Changing a nanobody's interface with a bacterial lysozyme

The target is a lysozyme from Pseudomonadota: MASRIKTSVVIGMVATALISGAEGLRTQAYKDPVGIPTICFGETRGVKIGDTATREQCRAMLDGRLVEISAAIDRCLVTAVPDMSYAALLSLAYNIGSGAFCASTLVKKANAGDVAGACEEILRWDKAGGVALPGLTRRRGDEHDLCRQGLGGKPHSRGAGI

The starting binder is a nanobody: QVQLQESGGGLVQAGGSLRLSCAASGRTFSIYTMGWFRQAPGKEREFVAAIFWSGGVTKYVDSVKGRFTISRDNSKNTVYLEMNSLKPEDTAVYYCGATTGRGIFYLDPEAYAYWGQGTQVTVSS

The two are predicted to dock like this:
Amino acid sequence: MASRIKTSVVIGMVATALISGAEGLRTQAYKDPVGIPTICFGETRGVKIGDTATREQCRAMLDGRLVEISAAIDRCLVTAVPDMSYAALLSLAYNIGSGAFCASTLVKKANAGDVAGACEEILRWDKAGGVALPGLTRRRGDEHDLCRQGLGGKPHSRGAGI
Amino acid sequence: QVQLQESGGGLVQAGGSLRLSCAASGRTFSIYTMGWFRQAPGKEREFVAAIFWSGGVTKYVDSVKGRFTISRDNSKNTVYLEMNSLKPEDTAVYYCGATTGRGIFYLDPEAYAYWGQGTQVTVSS
């Protein structure tokens, strides 16, 4: 079954906007606040200091990673979630990892039918190395607000209850 | 998915040493941040050490700095915790965990999606 990101242009566009806005674009690898080599829109997999990438390569990395993560979270998030809320959750999973996302209280609440409570769980992920970071807090707030705003709309009619 | 198996625990006198191993099975060990946590009876699981998959970045809780060393061998899909100058307060079940998220969440056990079964370390006075 195709992942939600492959079946909705809105999800891809909104998640990309959230992530690129929060991460910015860096075409040369740098160390993040805890010393981890990072490049592009926050990519850390396989990154070494000294690595470089073009803007086009950075966008391709982000697009590929989002497809991978959307496929992973679709296996654990089995409740119907509106497209805008899904994009917020996908943005969160990009940052915290699909494994942590799938094991989270957020997913348990969503799958139990409490999607609004799931949105509130986004706010918990705001500490780097045990220290609250204003940038993470703002990012979680943006994701939380979008998650909640999406619940004002009805699920897309293409597949009731999914 | 990855399965994790700890080994190397046991009983040791204070001042002694142990080396814990965490063997991973499954794909792409090299993309995981690996962490060691420990849990004493009646306490919450606490962070001990983490090693990031890129660049060999390591982090430690203050109480073990200078005594414990985390390392990894990606060719053997194994992470190690070398524990020296052991104290009775190091007594706990030691767990290894794995995550693919941003490594900035290394202190939070909820950031780790995969866990081993644990290995007991007992330090007698």

The site spans the lysozyme's Glu23, the stretch from Asp32 to Val47, the largely helical region from Asn95 to Ala103, and a loop from Trp125 to Gly130 with Leu136 nearby. The nanobody's CDR1 and CDR2 meet the Asp32–Val47 stretch, while CDR3 reaches across the site. Residues are numbered sequentially along each chain, not by an antibody scheme.

All structures and effects described here come from computation rather than experiment. Each candidate is built from, and compared with, the best design so far, called the incumbent. Changes are always in the nanobody.

The first candidate has tyrosine in place of Arg102 in CDR3, and predicted affinity falls sharply. The arginine forms salt bridges with the target's Glu23 and Asp32, and its backbone hydrogen-bonds to that of Asn95. The variant cannot be placed reliably, plausibly because a neutral ring cannot pair with those acids.

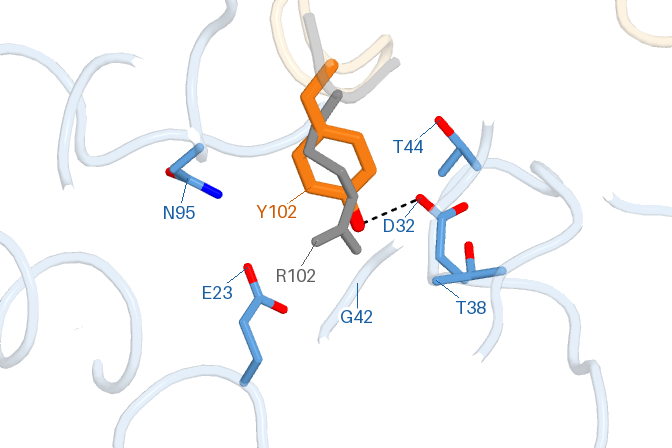
Tyrosine (orange, new) in place of Arg102 (gray, old), with target residues in blue, including Glu23, Asp32 and Asn95. Throughout, dashed lines are the polar contacts of just the one model drawn; some don't hold up in repeat predictions, and the text doesn't count them.

Histidine in place of Phe105, with glutamate in place of Asp108, both in CDR3, is computed to be unfavorable. The phenylalanine rests against the target's Ile96, Trp125 and Leu136. Histidine adds hydrogen bonds to Asn95 and the Lys127 backbone but loses Leu136, while either acid at 108 only grazes the target. Lost hydrophobic packing may outweigh the new bonds, though the two changes cannot be separated.

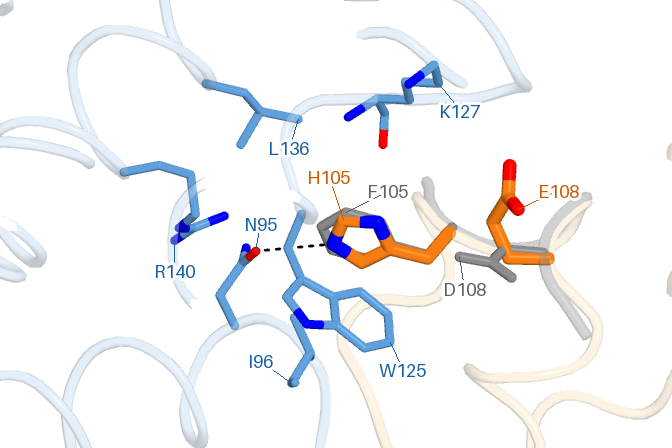
Histidine at 105 and glutamate at 108, with the target's Asn95, Ile96, Trp125, Lys127 and Leu136.

With leucine alone in place of Phe105, predicted affinity falls steeply. No dependable arrangement of the complex emerges. Leucine is hydrophobic too, so the target's patch around Ile96 and Leu136 seems to need the size or flat shape of a ring.

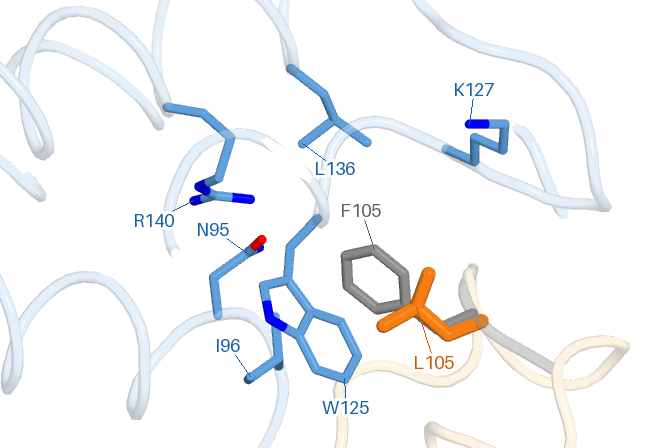
Leucine in place of Phe105, with the target's Ile96, Trp125 and Leu136.

Next come serine in place of Thr99 and glutamate in place of Asp108, both in CDR3, and predicted affinity rises. Position 99 gives up a faint contact with the target's Ile96, and position 108 shifts from brushing Trp125 to brushing Lys127 and Gly130. The nanobody's unchanged Glu110 now lies against Trp125. The loop may have settled differently, but neither change can be credited alone. This candidate becomes the incumbent.

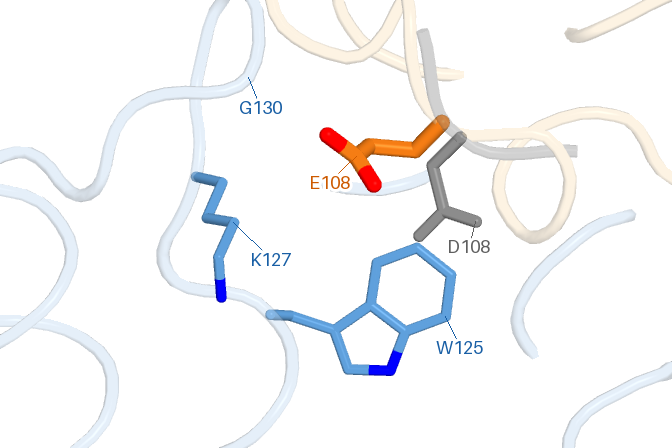
Glutamate in place of Asp108, with the target's Trp125, Lys127 and Gly130.

Tyrosine in place of Lys59 in CDR2, together with isoleucine in place of Thr100 in CDR3, is computed to be strongly unfavorable. The lysine lies along the target's Val34 and hydrogen-bonds to its backbone, while the threonine skims Gly97 through Gly99. The variant's position is uncertain, and losing either polar side chain could be responsible.

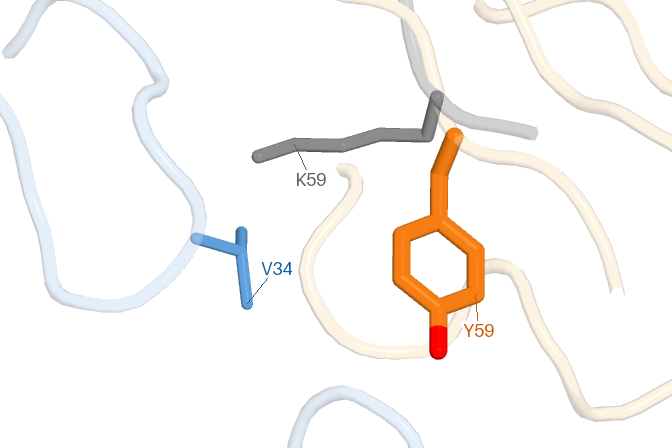
Tyrosine in place of Lys59, with the target's Val34.

Valine in place of Ile104 in CDR3 leaves predicted affinity about level. Isoleucine contacts the target's Val34, Ala128 and Leu136 and makes a backbone hydrogen bond with Gly129. The shorter valine only grazes the first three and lacks the bond. The contacts do not explain why this costs so little, and the incumbent stays.

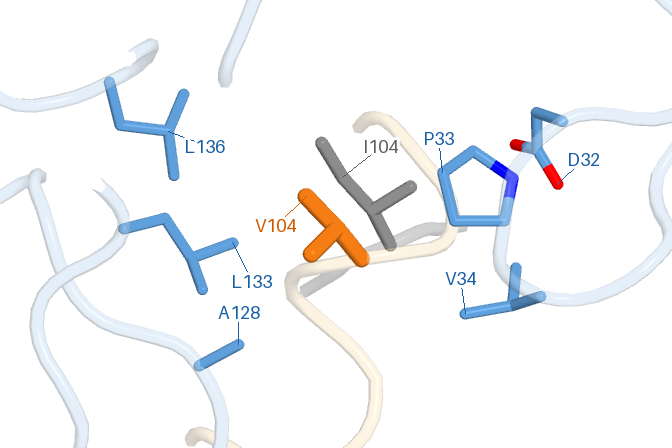
Valine in place of Ile104, with the target's Val34, Ala128 and Leu136.

Predicted affinity falls with arginine in place of Glu108. The glutamate sits lightly against the target's Lys127 and Gly130. Arginine reaches Trp125 and hydrogen-bonds to the backbone of Arg124, but brings its positive charge close to that residue's own. Elsewhere, the nanobody's Ser54 gains a bond to the Val47 backbone, while its Ile31 and Trp53 lose packing around Thr44 and Arg45. Repulsion and a shifted fit may both contribute.

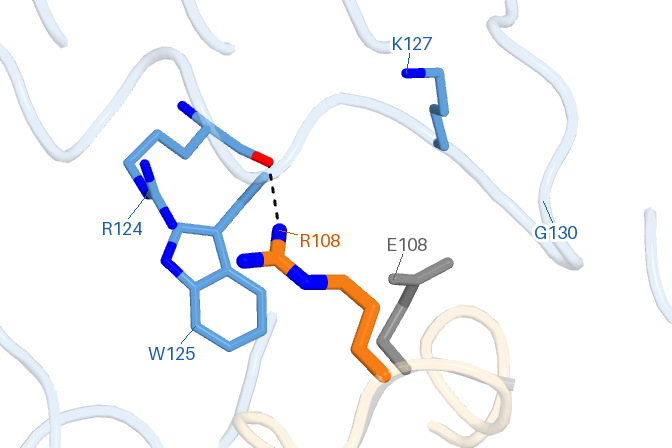
Arginine in place of Glu108, with the target's Arg124, Trp125, Lys127 and Gly130.

Another candidate carries leucine in place of Phe52 in CDR2 and serine in place of Gly101 in CDR3, and is computed to be highly unfavorable. The phenylalanine covers the target's Ile36, and the glycine passes close to Asn95, Ile96 and Gly97. The model finds no trustworthy fit. Less hydrophobic cover, or a side chain where there was none, could account for it.

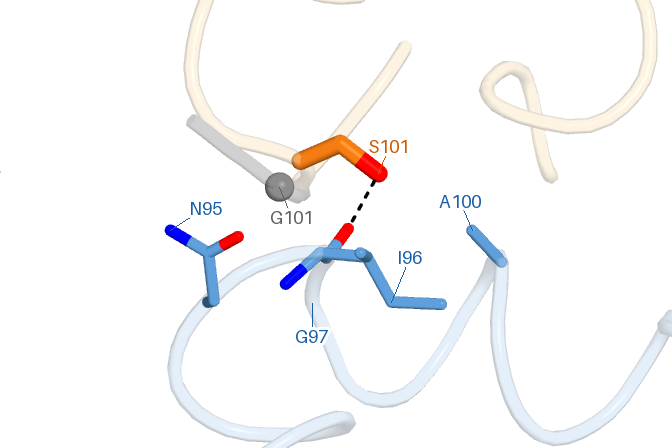
Serine in place of Gly101, with the target's Asn95, Ile96 and Gly97.

Arginine in place of Phe105 makes predicted affinity fall a long way. In the incumbent, the ring nestles among the target's Asn95, Ile96, Lys127 and Leu136, whereas the variant has no well-defined placement. A flexible, charged side chain is probably a poor match for this largely nonpolar surface.

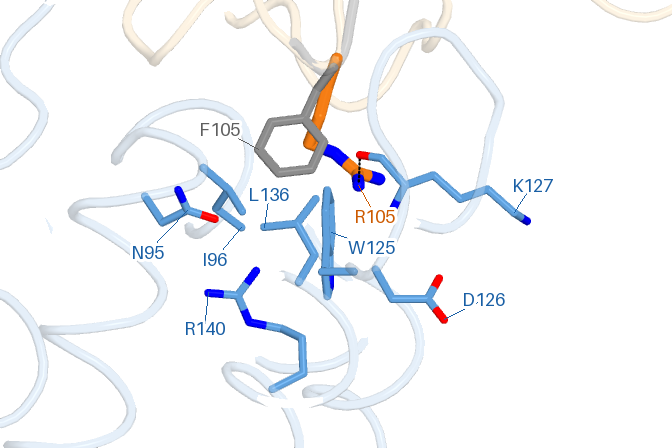
Arginine in place of Phe105, with the target's Asn95, Ile96, Lys127 and Leu136.

Methionine in place of Lys59, paired with isoleucine in place of Leu107 in CDR3, is computed to be very unfavorable. Methionine lacks the amine that bonds to the target's Val34 backbone, and isoleucine branches closer to the main chain than the leucine that leans on Gly129. With the complex unresolved, either could be the cause.

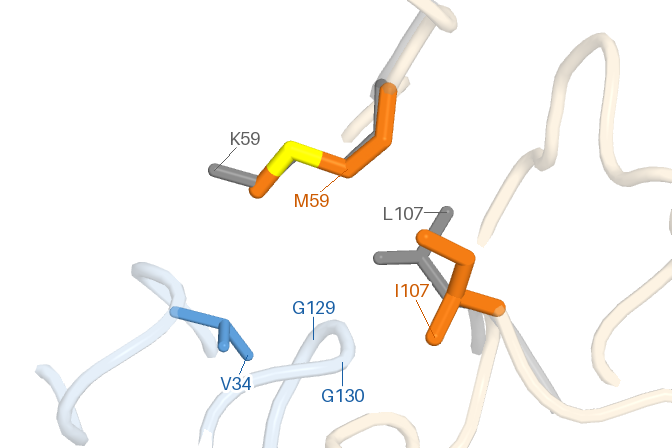
Isoleucine at 107 and methionine at 59, with the target's Val34, Gly129 and Gly130.

When asparagine in place of Trp53 accompanies methionine in place of Lys59, both in CDR2, predicted affinity falls heavily. The tryptophan spreads over the target's Thr44 through Val47 and hydrogen-bonds to the Thr44 backbone. The much smaller asparagine just brushes Thr44 and Arg45, and methionine makes no lasting contact. CDR2 thus loosens at both positions, which likely explains the loss.

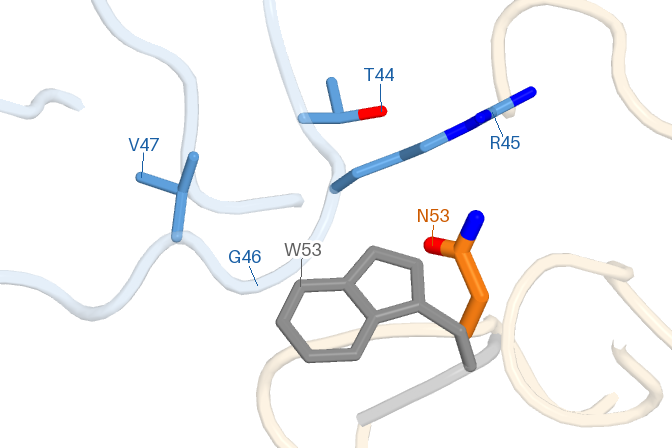
Asparagine in place of Trp53, with the target's Thr44, Arg45, Gly46 and Val47.

Leucine in place of both Gly103 and Tyr106 in CDR3 is computed to be markedly unfavorable. The glycine lies just off the target's Val34 and Ile36, and the tyrosine bridges Val34 and Gly129. The variant's orientation is unclear. Crowding at 103 and loss of the ring at 106 are both possible reasons.

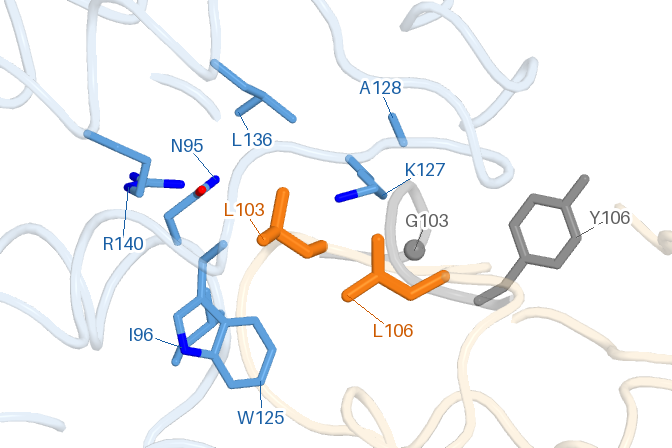
Leucines at 103 and 106, overlaid on the incumbent's pose, with the target's Ile96, Trp125, Ala128 and Leu136.

Predicted affinity falls sharply with glutamate in place of Ala111 in CDR3. The alanine makes only slight contact with the target's Ala100 and Trp125, and the variant yields no credible complex. A larger, charged group may have neither room nor a partner beside those nonpolar residues.

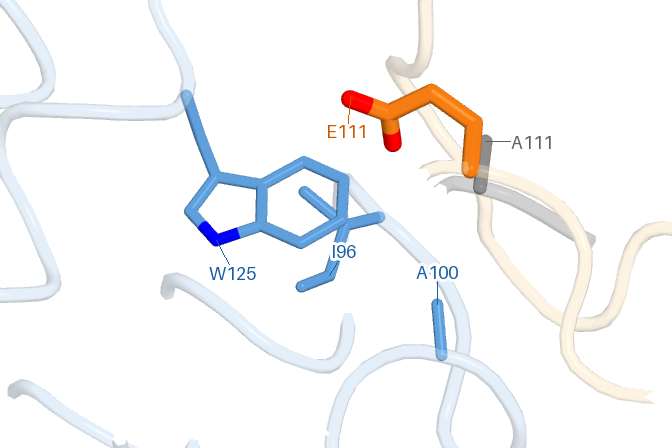
Glutamate in place of Ala111, overlaid on the incumbent's pose, with the target's Ile96, Ala100 and Trp125.

Tryptophan in place of Tyr106 is computed to be strongly unfavorable. Both rings lie against the target's Val34 and Gly129, so the contacts do not explain the result. Keeping the same neighbors is no guarantee of an equally good fit.

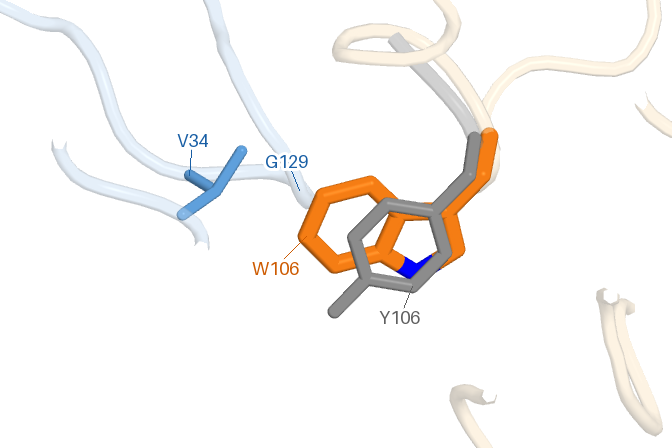
Tryptophan in place of Tyr106, with the target's Val34 and Gly129.

With glycine in place of Ala113 in CDR3, predicted affinity rises. The alanine presses on the target's Gly99, whereas glycine only skims Gly99, Ala100 and Ala103, and the nanobody's Tyr114 takes over the contact with Gly99. Removing the methyl group may let the neighboring ring approach this helix. The change is carried forward in a new incumbent.

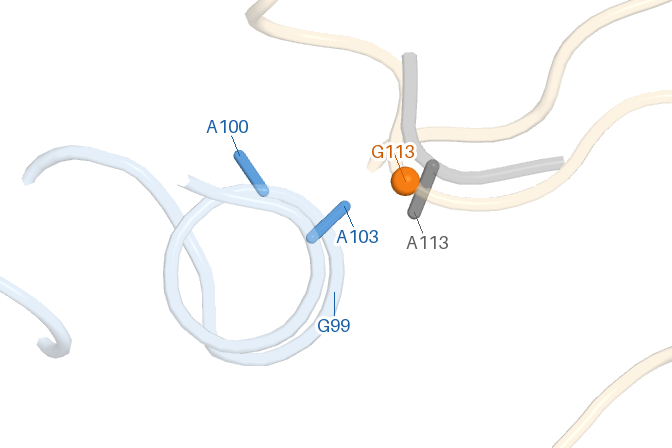
Glycine in place of Ala113, with the target's Gly99, Ala100 and Ala103.

Tyrosine in place of Arg102 and leucine in place of Phe105 are now combined, and predicted affinity falls steeply. Tyrosine keeps the backbone bond and packing with the target's Asn95 but loses the salt bridge to Glu23. Leucine retains Ile96 but lets go of Asn95 and Leu136. The nanobody's Ile104 trades Leu136 for Val34, Ala128 and Leu133, evidently without compensating. Each change was also computed to be very unfavorable alone in the starting design.

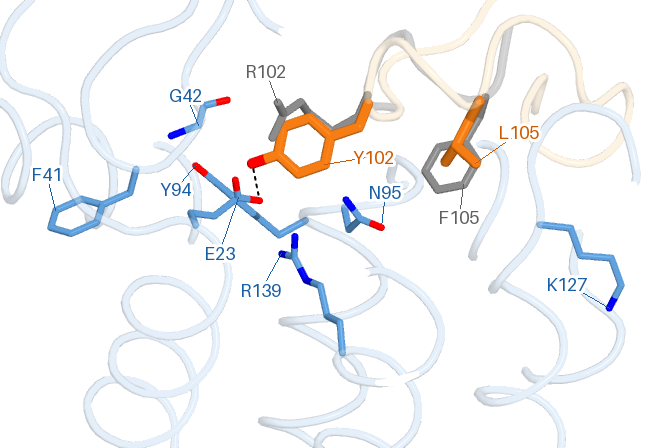
Tyrosine at 102 and leucine at 105, with the target's Glu23, Asn95, Lys127 and Arg139.

Aspartate in place of Thr100 is computed to be favorable. Where threonine only brushed the target, aspartate sits against Gly97 and hydrogen-bonds to the Ser98 side chain and the backbones of Ser98 and Gly99. These residues begin a helix, where exposed backbone NH groups suit a carboxylate, so the aspartate probably acts as a cap. This candidate takes over as the incumbent.

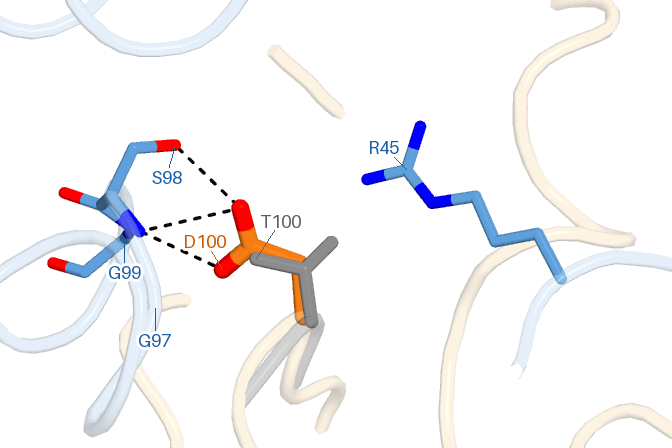
Aspartate in place of Thr100, with the target's Gly97, Ser98 and Gly99.

Tyrosine in place of Gly113 causes a large fall in predicted affinity. The ring makes fuller contact with the target's Gly99 and Ala103 than glycine does. However, the nanobody's Glu108 loses a hydrogen bond to the Gly129 backbone, while its Ile104 gains one. Bulk here may displace the loop, consistent with glycine's advantage over alanine.

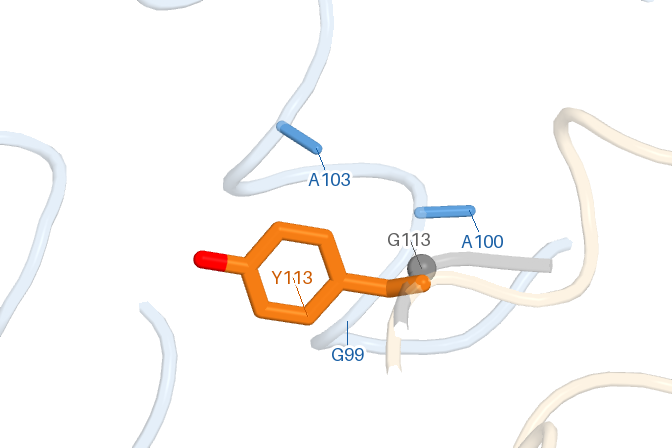
Tyrosine in place of Gly113, with the target's Gly99, Ala100 and Ala103.

The best design overall carries Ser99, Asp100, Glu108 and Gly113. Its predicted affinity is far above that of the starting nanobody, and its interface is modelled with confidence.

Its sequence is: QVQLQESGGGLVQAGGSLRLSCAASGRTFSIYTMGWFRQAPGKEREFVAAIFWSGGVTKYVDSVKGRFTISRDNSKNTVYLEMNSLKPEDTAVYYCGASDGRGIFYLEPEAYGYWGQGTQVTVSS

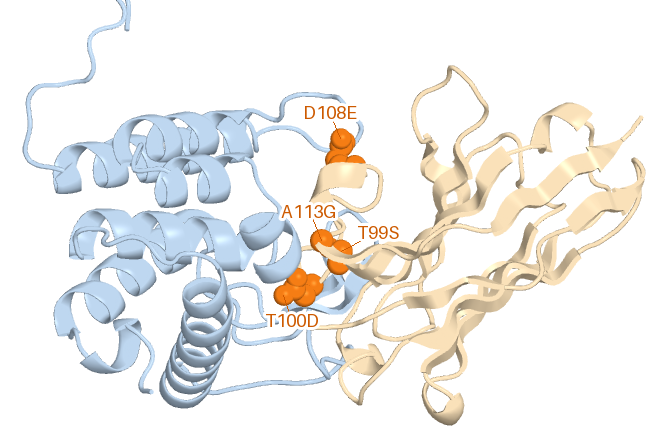
The final complex, with the target pale blue, the nanobody pale orange and the side chains that differ from the start as orange spheres.

For this target, the predictions favor a CDR3 with arginine at 102 to pair with the lysozyme's Glu23, phenylalanine at 105 against its Ile96 and Leu136, and aspartate at 100 to meet the helix beginning at its Ser98. They prefer tyrosine to tryptophan at 106, glutamate to arginine at 108, alanine to glutamate at 111, and glycine at 113, while 104 accepts isoleucine or valine. In CDR2 they support keeping Phe52 and Trp53 as aromatic cover and Lys59 as a hydrogen-bond donor to the target's Val34, although these positions, like 99, 101, 103 and 107, were changed only in pairs. What they disfavor is removing the charge at 102, making 105 smaller or charged, and adding bulk where CDR3 runs close to the target's Gly99 and Ala100.